Interviewer: The target is an NTF2 fold immunity protein domain-containing protein from Bacteroidales.

Target sequence: METELKETIQNLLLQFMQNMHEWEVMCNDIAKQSKLSFEEQFNKQKELVSKIFLTYCTSRERKYGRPTTISYGNEGSYEYDVNEEKITDIVEEGKNRIAVHTYREVPLRQKKQYIFLYSKGKWLLDSKKRYSVLKQKWLSDSL

Starting binder: SEKELEDLAVEIVKIVKEEVEKKGKTRQKVYKAAKKHVKEDGGPYMKDILASEKGLKKIVKAVAKAFEKHPDNPEDMALDLQKDLIKLKQ

Predicted structure:
Amino acid sequence: METELKETIQNLLLQFMQNMHEWEVMCNDIAKQSKLSFEEQFNKQKELVSKIFLTYCTSRERKYGRPTTISYGNEGSYEYDVNEEKITDIVEEGKNRIAVHTYREVPLRQKKQYIFLYSKGKWLLDSKKRYSVLKQKWLSDSL
Amino acid sequence: SEKELEDLAVEIVKIVKEEVEKKGKTRQKVYKAAKKHVKEDGGPYMKDILASEKGLKKIVKAVAKAFEKHPDNPEDMALDLQKDLIKLKQ
């Protein structure tokens, strides 16, 4: 894999993760605004995450998970944290497909794969997989 | 070990969460999904407790409690579930 491509993919993932982390922080702030109804809070949170997906992700319909549904962590348990989740490998799986492997030790030990697809002149994040220790295989996860 | 119970807690939470996202997040559906997957995946780690209906009910209740307490945060669900599993295994 060419060094320039590797750096491009690494930067895209780190940017996505940082944007998602910041979104999780904003979701907590929005949820504390007592003057907003639940529907207003949800709409704001969904609007914000949808912009992140438009920027970084493939445009396919995602029936489950973000941006269709809202799920976010709080301090100590944010799902995305670039200081905790480390890239361990970047693997070409085909001409237009790259898998970025990550590992996170805290708060819970998790191995992930982030799948990037090349489409219309650019690389976009398509999906995430998680490793099931109990089942000994990679399973679908939501972004 | 505590690491094995962590792996079990993470798997149960992730599978149940995925299933109830598809089928609905009612309390009954969380209980039903939890019962199914605790029976399927809990065996090696919770063998003694799963040998009884009372033990199975305690674990399923712990899963449901974690979901009620942390409805949008699977990491907190798994951490709480792990603590309960450690307690039940003792």

Designer: Every structure and binding outcome discussed here is computed, not measured.

Interviewer: The first step is D76K, at a binder aspartate that hydrogen-bonds to the target's S77. How does it fare?

Designer: It scores below the start. Lysine rests against S77 without the hydrogen bond, which may explain the drop.

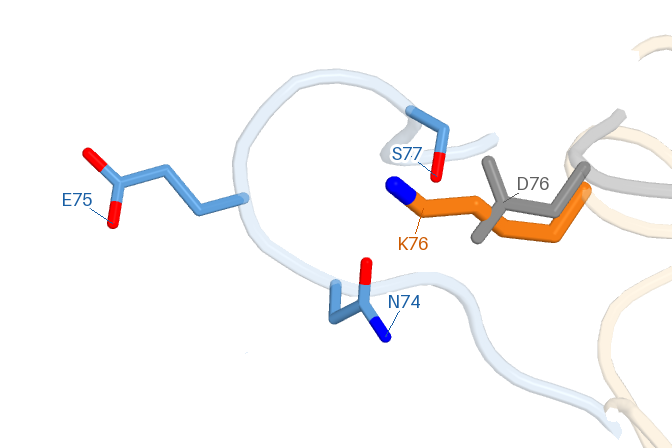
D76K beside target N74, E75 and S77, with the old side chain gray, the new one orange and target residues blue. In every panel, a dashed line is a polar contact in that particular model; the text counts only contacts that most of the models share.

Interviewer: What about K17G with L79K? K17, in helix 1, grazes target S71, while L79, in helix 4, lies against target L108.

Designer: The pair is predicted to be very damaging, with no reliable binding arrangement. Glycine may loosen the helix, and lysine puts charge against a hydrophobic residue, but their effects cannot be separated.

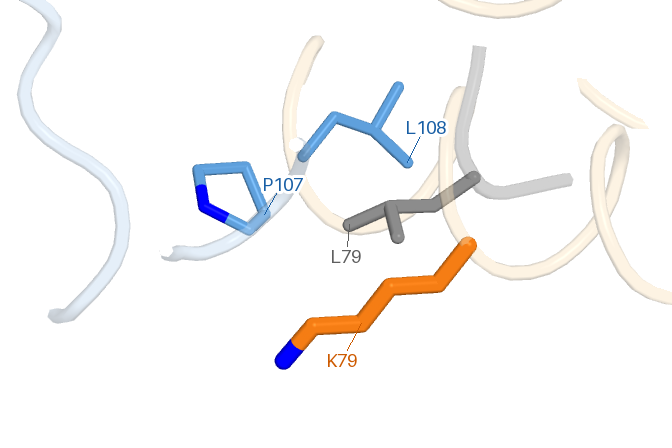
L79K with target P107 and L108.

Interviewer: Next come K3E and L8S in helix 1. K3 touches target R109 and hydrogen-bonds to it through its backbone, and L8 contacts target L134.

Designer: Together they are predicted to be harmful. Both new residues only brush the target, and several other contacts disappear, including binder D7's salt bridge to R109. Either substitution could be responsible.

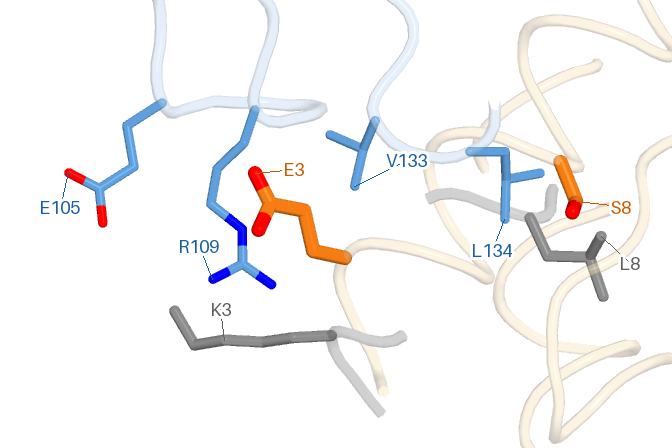
K3E and L8S with target E105, R109, V133 and L134.

Interviewer: And D72F? This loop aspartate uses its backbone to hydrogen-bond with target S71 and Y72.

Designer: That is predicted to be advantageous and becomes the best design so far. Phenylalanine keeps both bonds and lays its ring against Y72, so the gain probably comes from added aromatic packing.

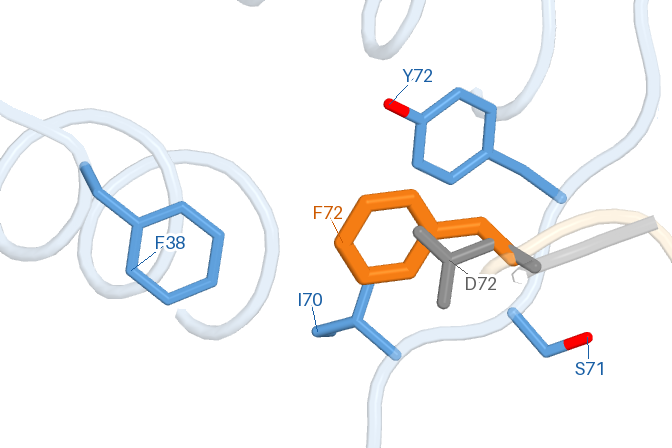
D72F with target F38, I70, S71 and Y72.

Interviewer: With F72 carried forward, what does V10A do? The valine, in helix 1, sits against target L108.

Designer: It scores far below the best design so far, and the binder cannot be placed with confidence. Alanine is probably too short to maintain that hydrophobic contact.

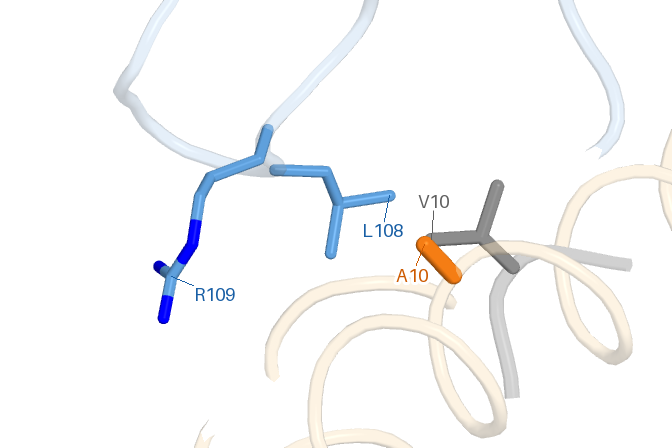
V10A with target L108 and R109.

Interviewer: One helical turn away is E6P. The glutamate touches target L108 and R109, forming a salt bridge with the arginine and a hydrogen bond to its backbone.

Designer: Proline is predicted to be severely harmful. No dependable complex emerges. It can make neither polar interaction and may also distort the helix.

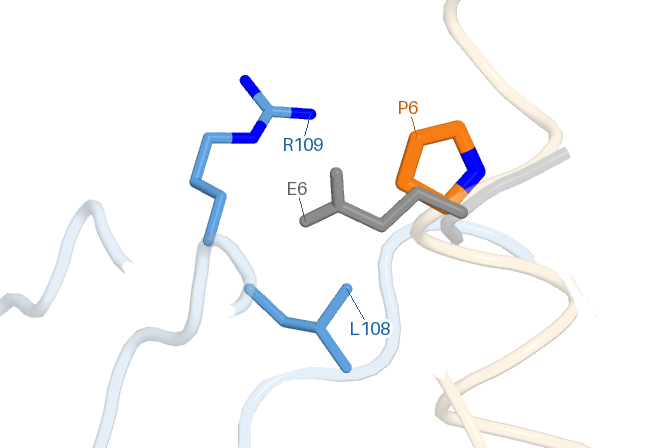
E6P with target L108 and R109.

Interviewer: What if K3, which leans on target R109, changes alone, as K3T?

Designer: The variant scores below the best design so far. Threonine keeps the backbone bond and the contact, but binder E6 no longer packs against R109. Perhaps the branched side chain shifts the local fit.

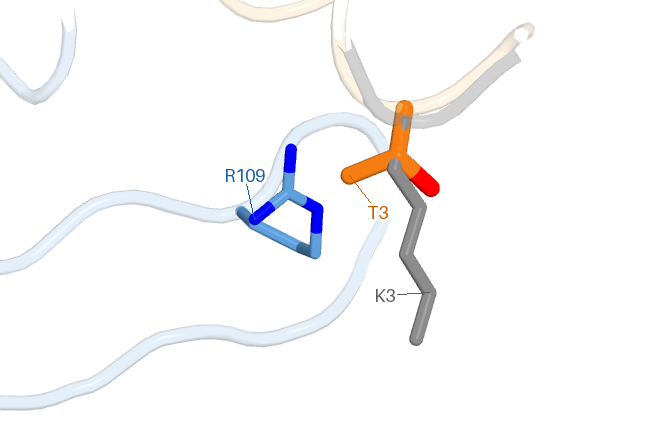
K3T with target R109.

Interviewer: Farther along helix 1, K22 rests on target Y64. How does K22M do?

Designer: It is predicted to be highly damaging, leaving no trustworthy pose. Lysine's positive charge may suit the aromatic ring, though that single contact hardly explains so large a loss.

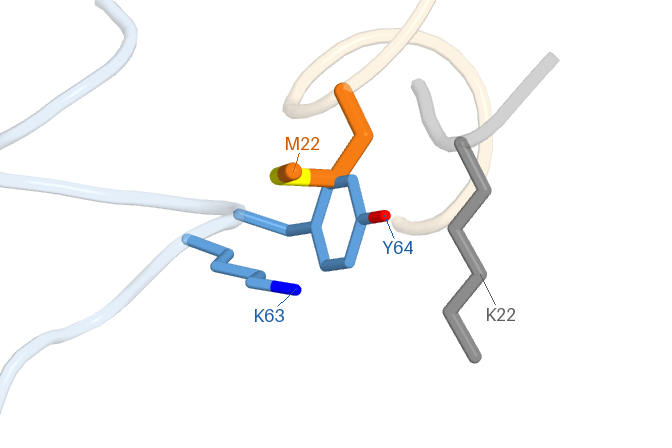
K22M, laid onto the earlier design's pose, with target K63 and Y64.

Interviewer: The next step combines I15E and D76K. I15, in helix 1, skims target R130 and K135, and D76 now hydrogen-bonds to target N74 and S77.

Designer: The combination is predicted to be helpful, and both substitutions are carried forward. Binder E15 and E11 each gain a salt bridge to K135, while K76 simply touches S77. Since D76K alone scores below the start, pairing an acid with this basic patch is the likelier benefit, although I15E is never assessed alone.

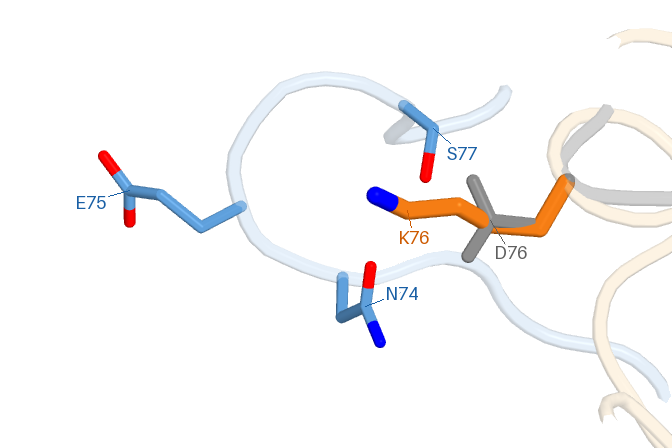
D76K with target N74, E75 and S77.

Interviewer: Back in the loop, N73 touches target G73 and hydrogen-bonds to target N74 and S77. What happens with N73L?

Designer: It scores far below the best design so far, with no convincing bound structure. Leucine is similar in size, but its side chain cannot hydrogen-bond, which probably matters against this polar loop.

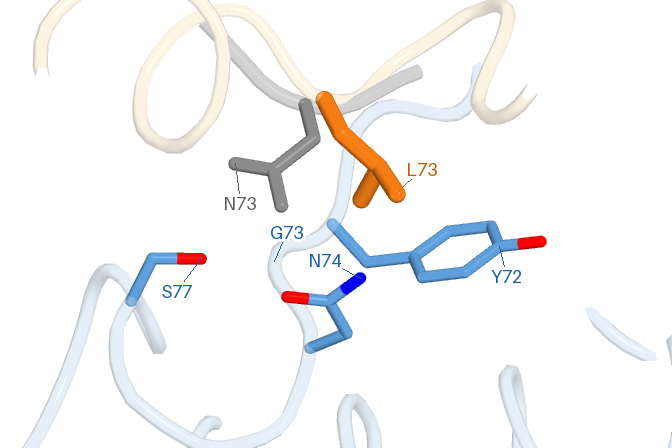
N73L with target Y72, G73, N74 and S77.

Interviewer: How about E21R with K22A? In helix 1, E21 hydrogen-bonds to target T69, and K22 contacts target Y64.

Designer: This pair is predicted to be very harmful. R21 touches and hydrogen-bonds to Y64, but the T69 bond is gone, A22 has no stable partner, and binder E6 loses its packing against target R109. The result fits a need for K22, without isolating it.

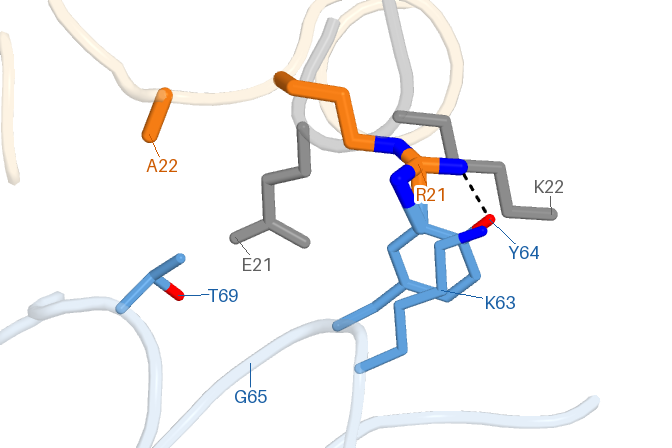
E21R and K22A with target K63, Y64, G65 and T69.

Interviewer: Then F72D, replacing the ring that lies against target Y72?

Designer: The reversal is predicted to be damaging, so F72 stays. Both backbone bonds survive while the packing goes, again suggesting that the ring itself contributes.

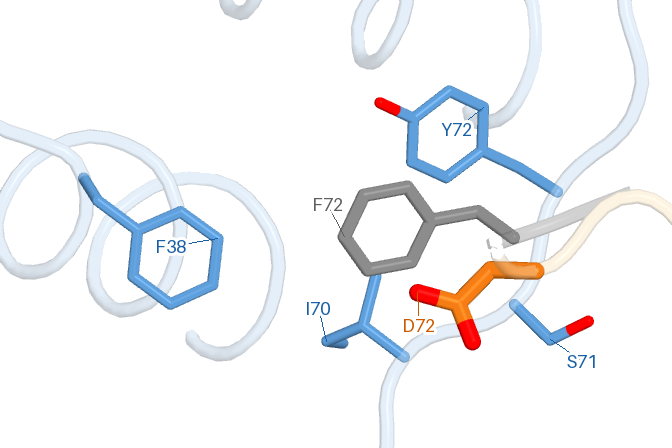
F72D with target F38, I70, S71 and Y72.

Interviewer: What does K3R do at the lysine touching target R109?

Designer: Arginine scores below lysine. It retains the contact and backbone bond but brings its charge close to R109. Repulsion is plausible, yet lysine is positive too and neutral threonine also loses, so charge alone is an incomplete explanation.

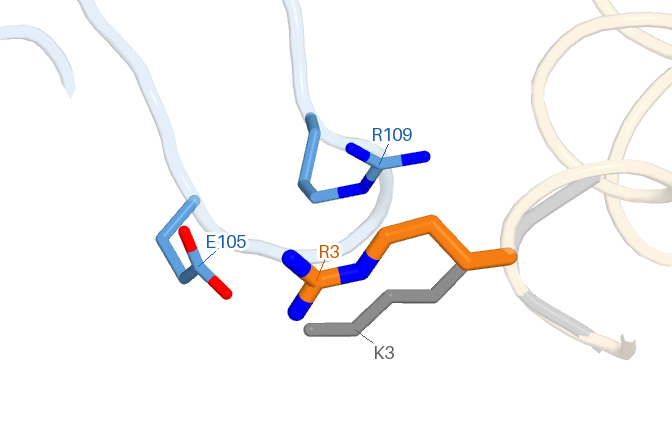
K3R with target E105 and R109.

Interviewer: And D7N? This helix 1 aspartate forms a salt bridge with target R109 and touches target V133.

Designer: It is predicted to be harmful. Asparagine hydrogen-bonds to R109 and contacts target V133 and L134, but a neutral amide apparently cannot replace the charge pairing.

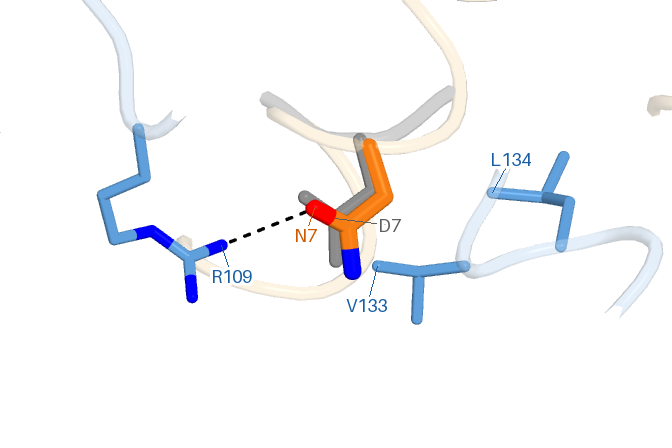
D7N with target R109, V133 and L134.

Interviewer: Next is E6Y, at the glutamate that lies against target L108 and bonds to both the side chain and backbone of target R109.

Designer: Tyrosine scores far below glutamate. It keeps only the L108 contact, and binder K3 and D7 also lose their bonds to R109. Alongside the proline result, this suggests that E6 organizes the whole cluster.

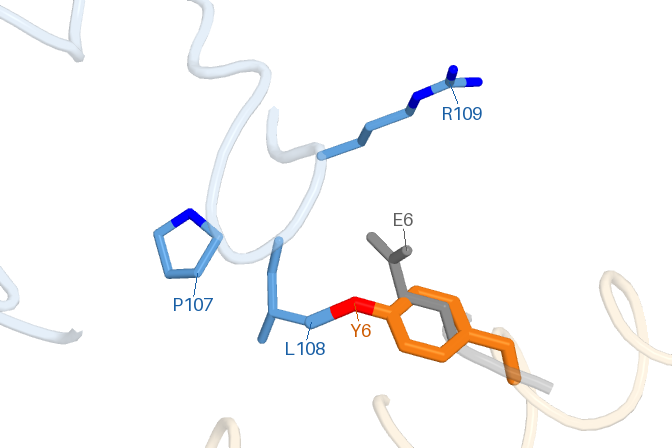
E6Y with target P107, L108 and R109.

Interviewer: In helix 4, the binder's E75 touches target L108 and hydrogen-bonds to target Q110. What about E75N?

Designer: It scores above the best design so far and is kept. Asparagine preserves both interactions, adds packing against target S77 and P107, and hydrogen-bonds to the S77 backbone. The shorter, neutral side chain seems to fit better, even though binder N73 loses its bond to target N74 and binder L79 its contact with P107.

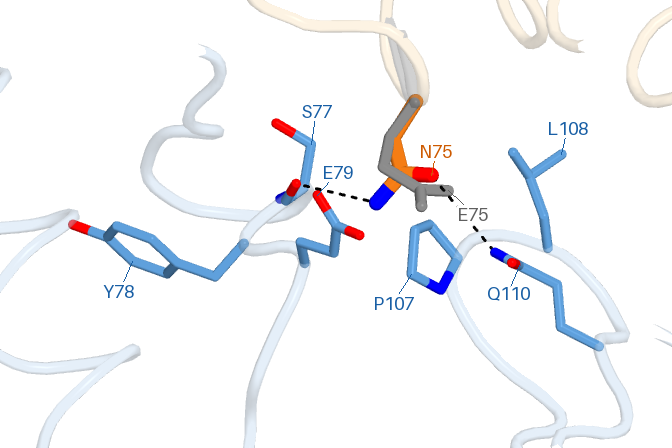
E75N with target S77, Y78, E79, P107, L108 and Q110.

Interviewer: How does K14D fare? This helix 1 lysine touches target R130 and forms a salt bridge with target D141, close to the positive charge of target K112.

Designer: It is predicted to be tolerated, with no clear gain, so K14 stays. Aspartate pairs with R130 instead, while binder E15 loses its own bridge to R130 and binder L8 and E11 lose some packing. The gains and losses may roughly cancel.

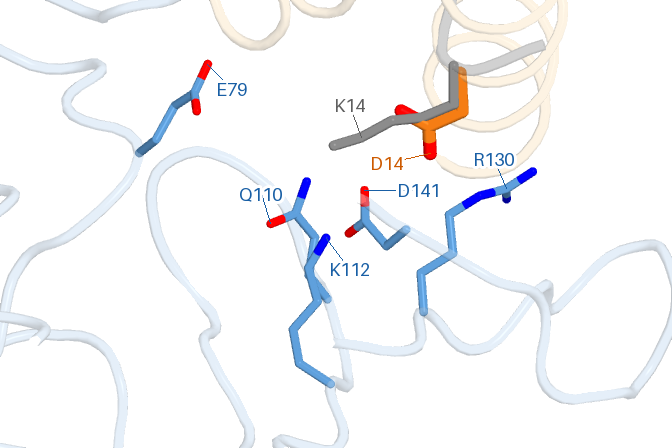
K14D with target E79, Q110, K112, R130 and D141.

Interviewer: Which design is best overall?

Designer: The one carrying I15E, D72F, E75N and D76K. It scores far above the start and has a confidently predicted interface.

Its sequence: SEKELEDLAVEIVKEVKEEVEKKGKTRQKVYKAAKKHVKEDGGPYMKDILASEKGLKKIVKAVAKAFEKHPFNPNKMALDLQKDLIKLKQ

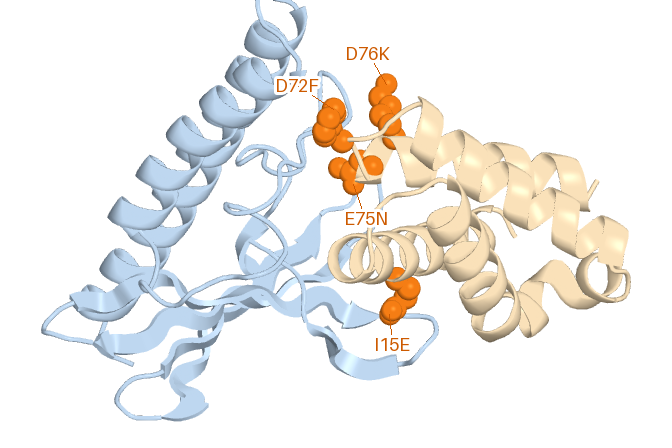
The whole final complex, with the target pale blue, the binder pale orange and side chains that differ from the start as orange spheres.

Interviewer: What does this target want from a binder?

Designer: The predictions favor acids along helix 1 facing the target's basic residues: E6 and D7 against target R109, and E11 and E15 against target R130 and K135. They also favor hydrophobic cover for target L108, from binder V10 and probably L79, and an aromatic ring at binder position 72, which in the final design meets target Y72 and F38.

Near target S77, small hydrogen-bonding side chains are preferred, namely asparagine at binder positions 73 and 75. Lysine is the best of the residues compared at binder positions 3 and 22, while position 14 accepts either charge. K76 shows no benefit of its own.

The changes to avoid in the binder are removing the acid at 6 or 7, shrinking V10, and exchanging K22 or N73 for a hydrophobic residue, even one of similar size.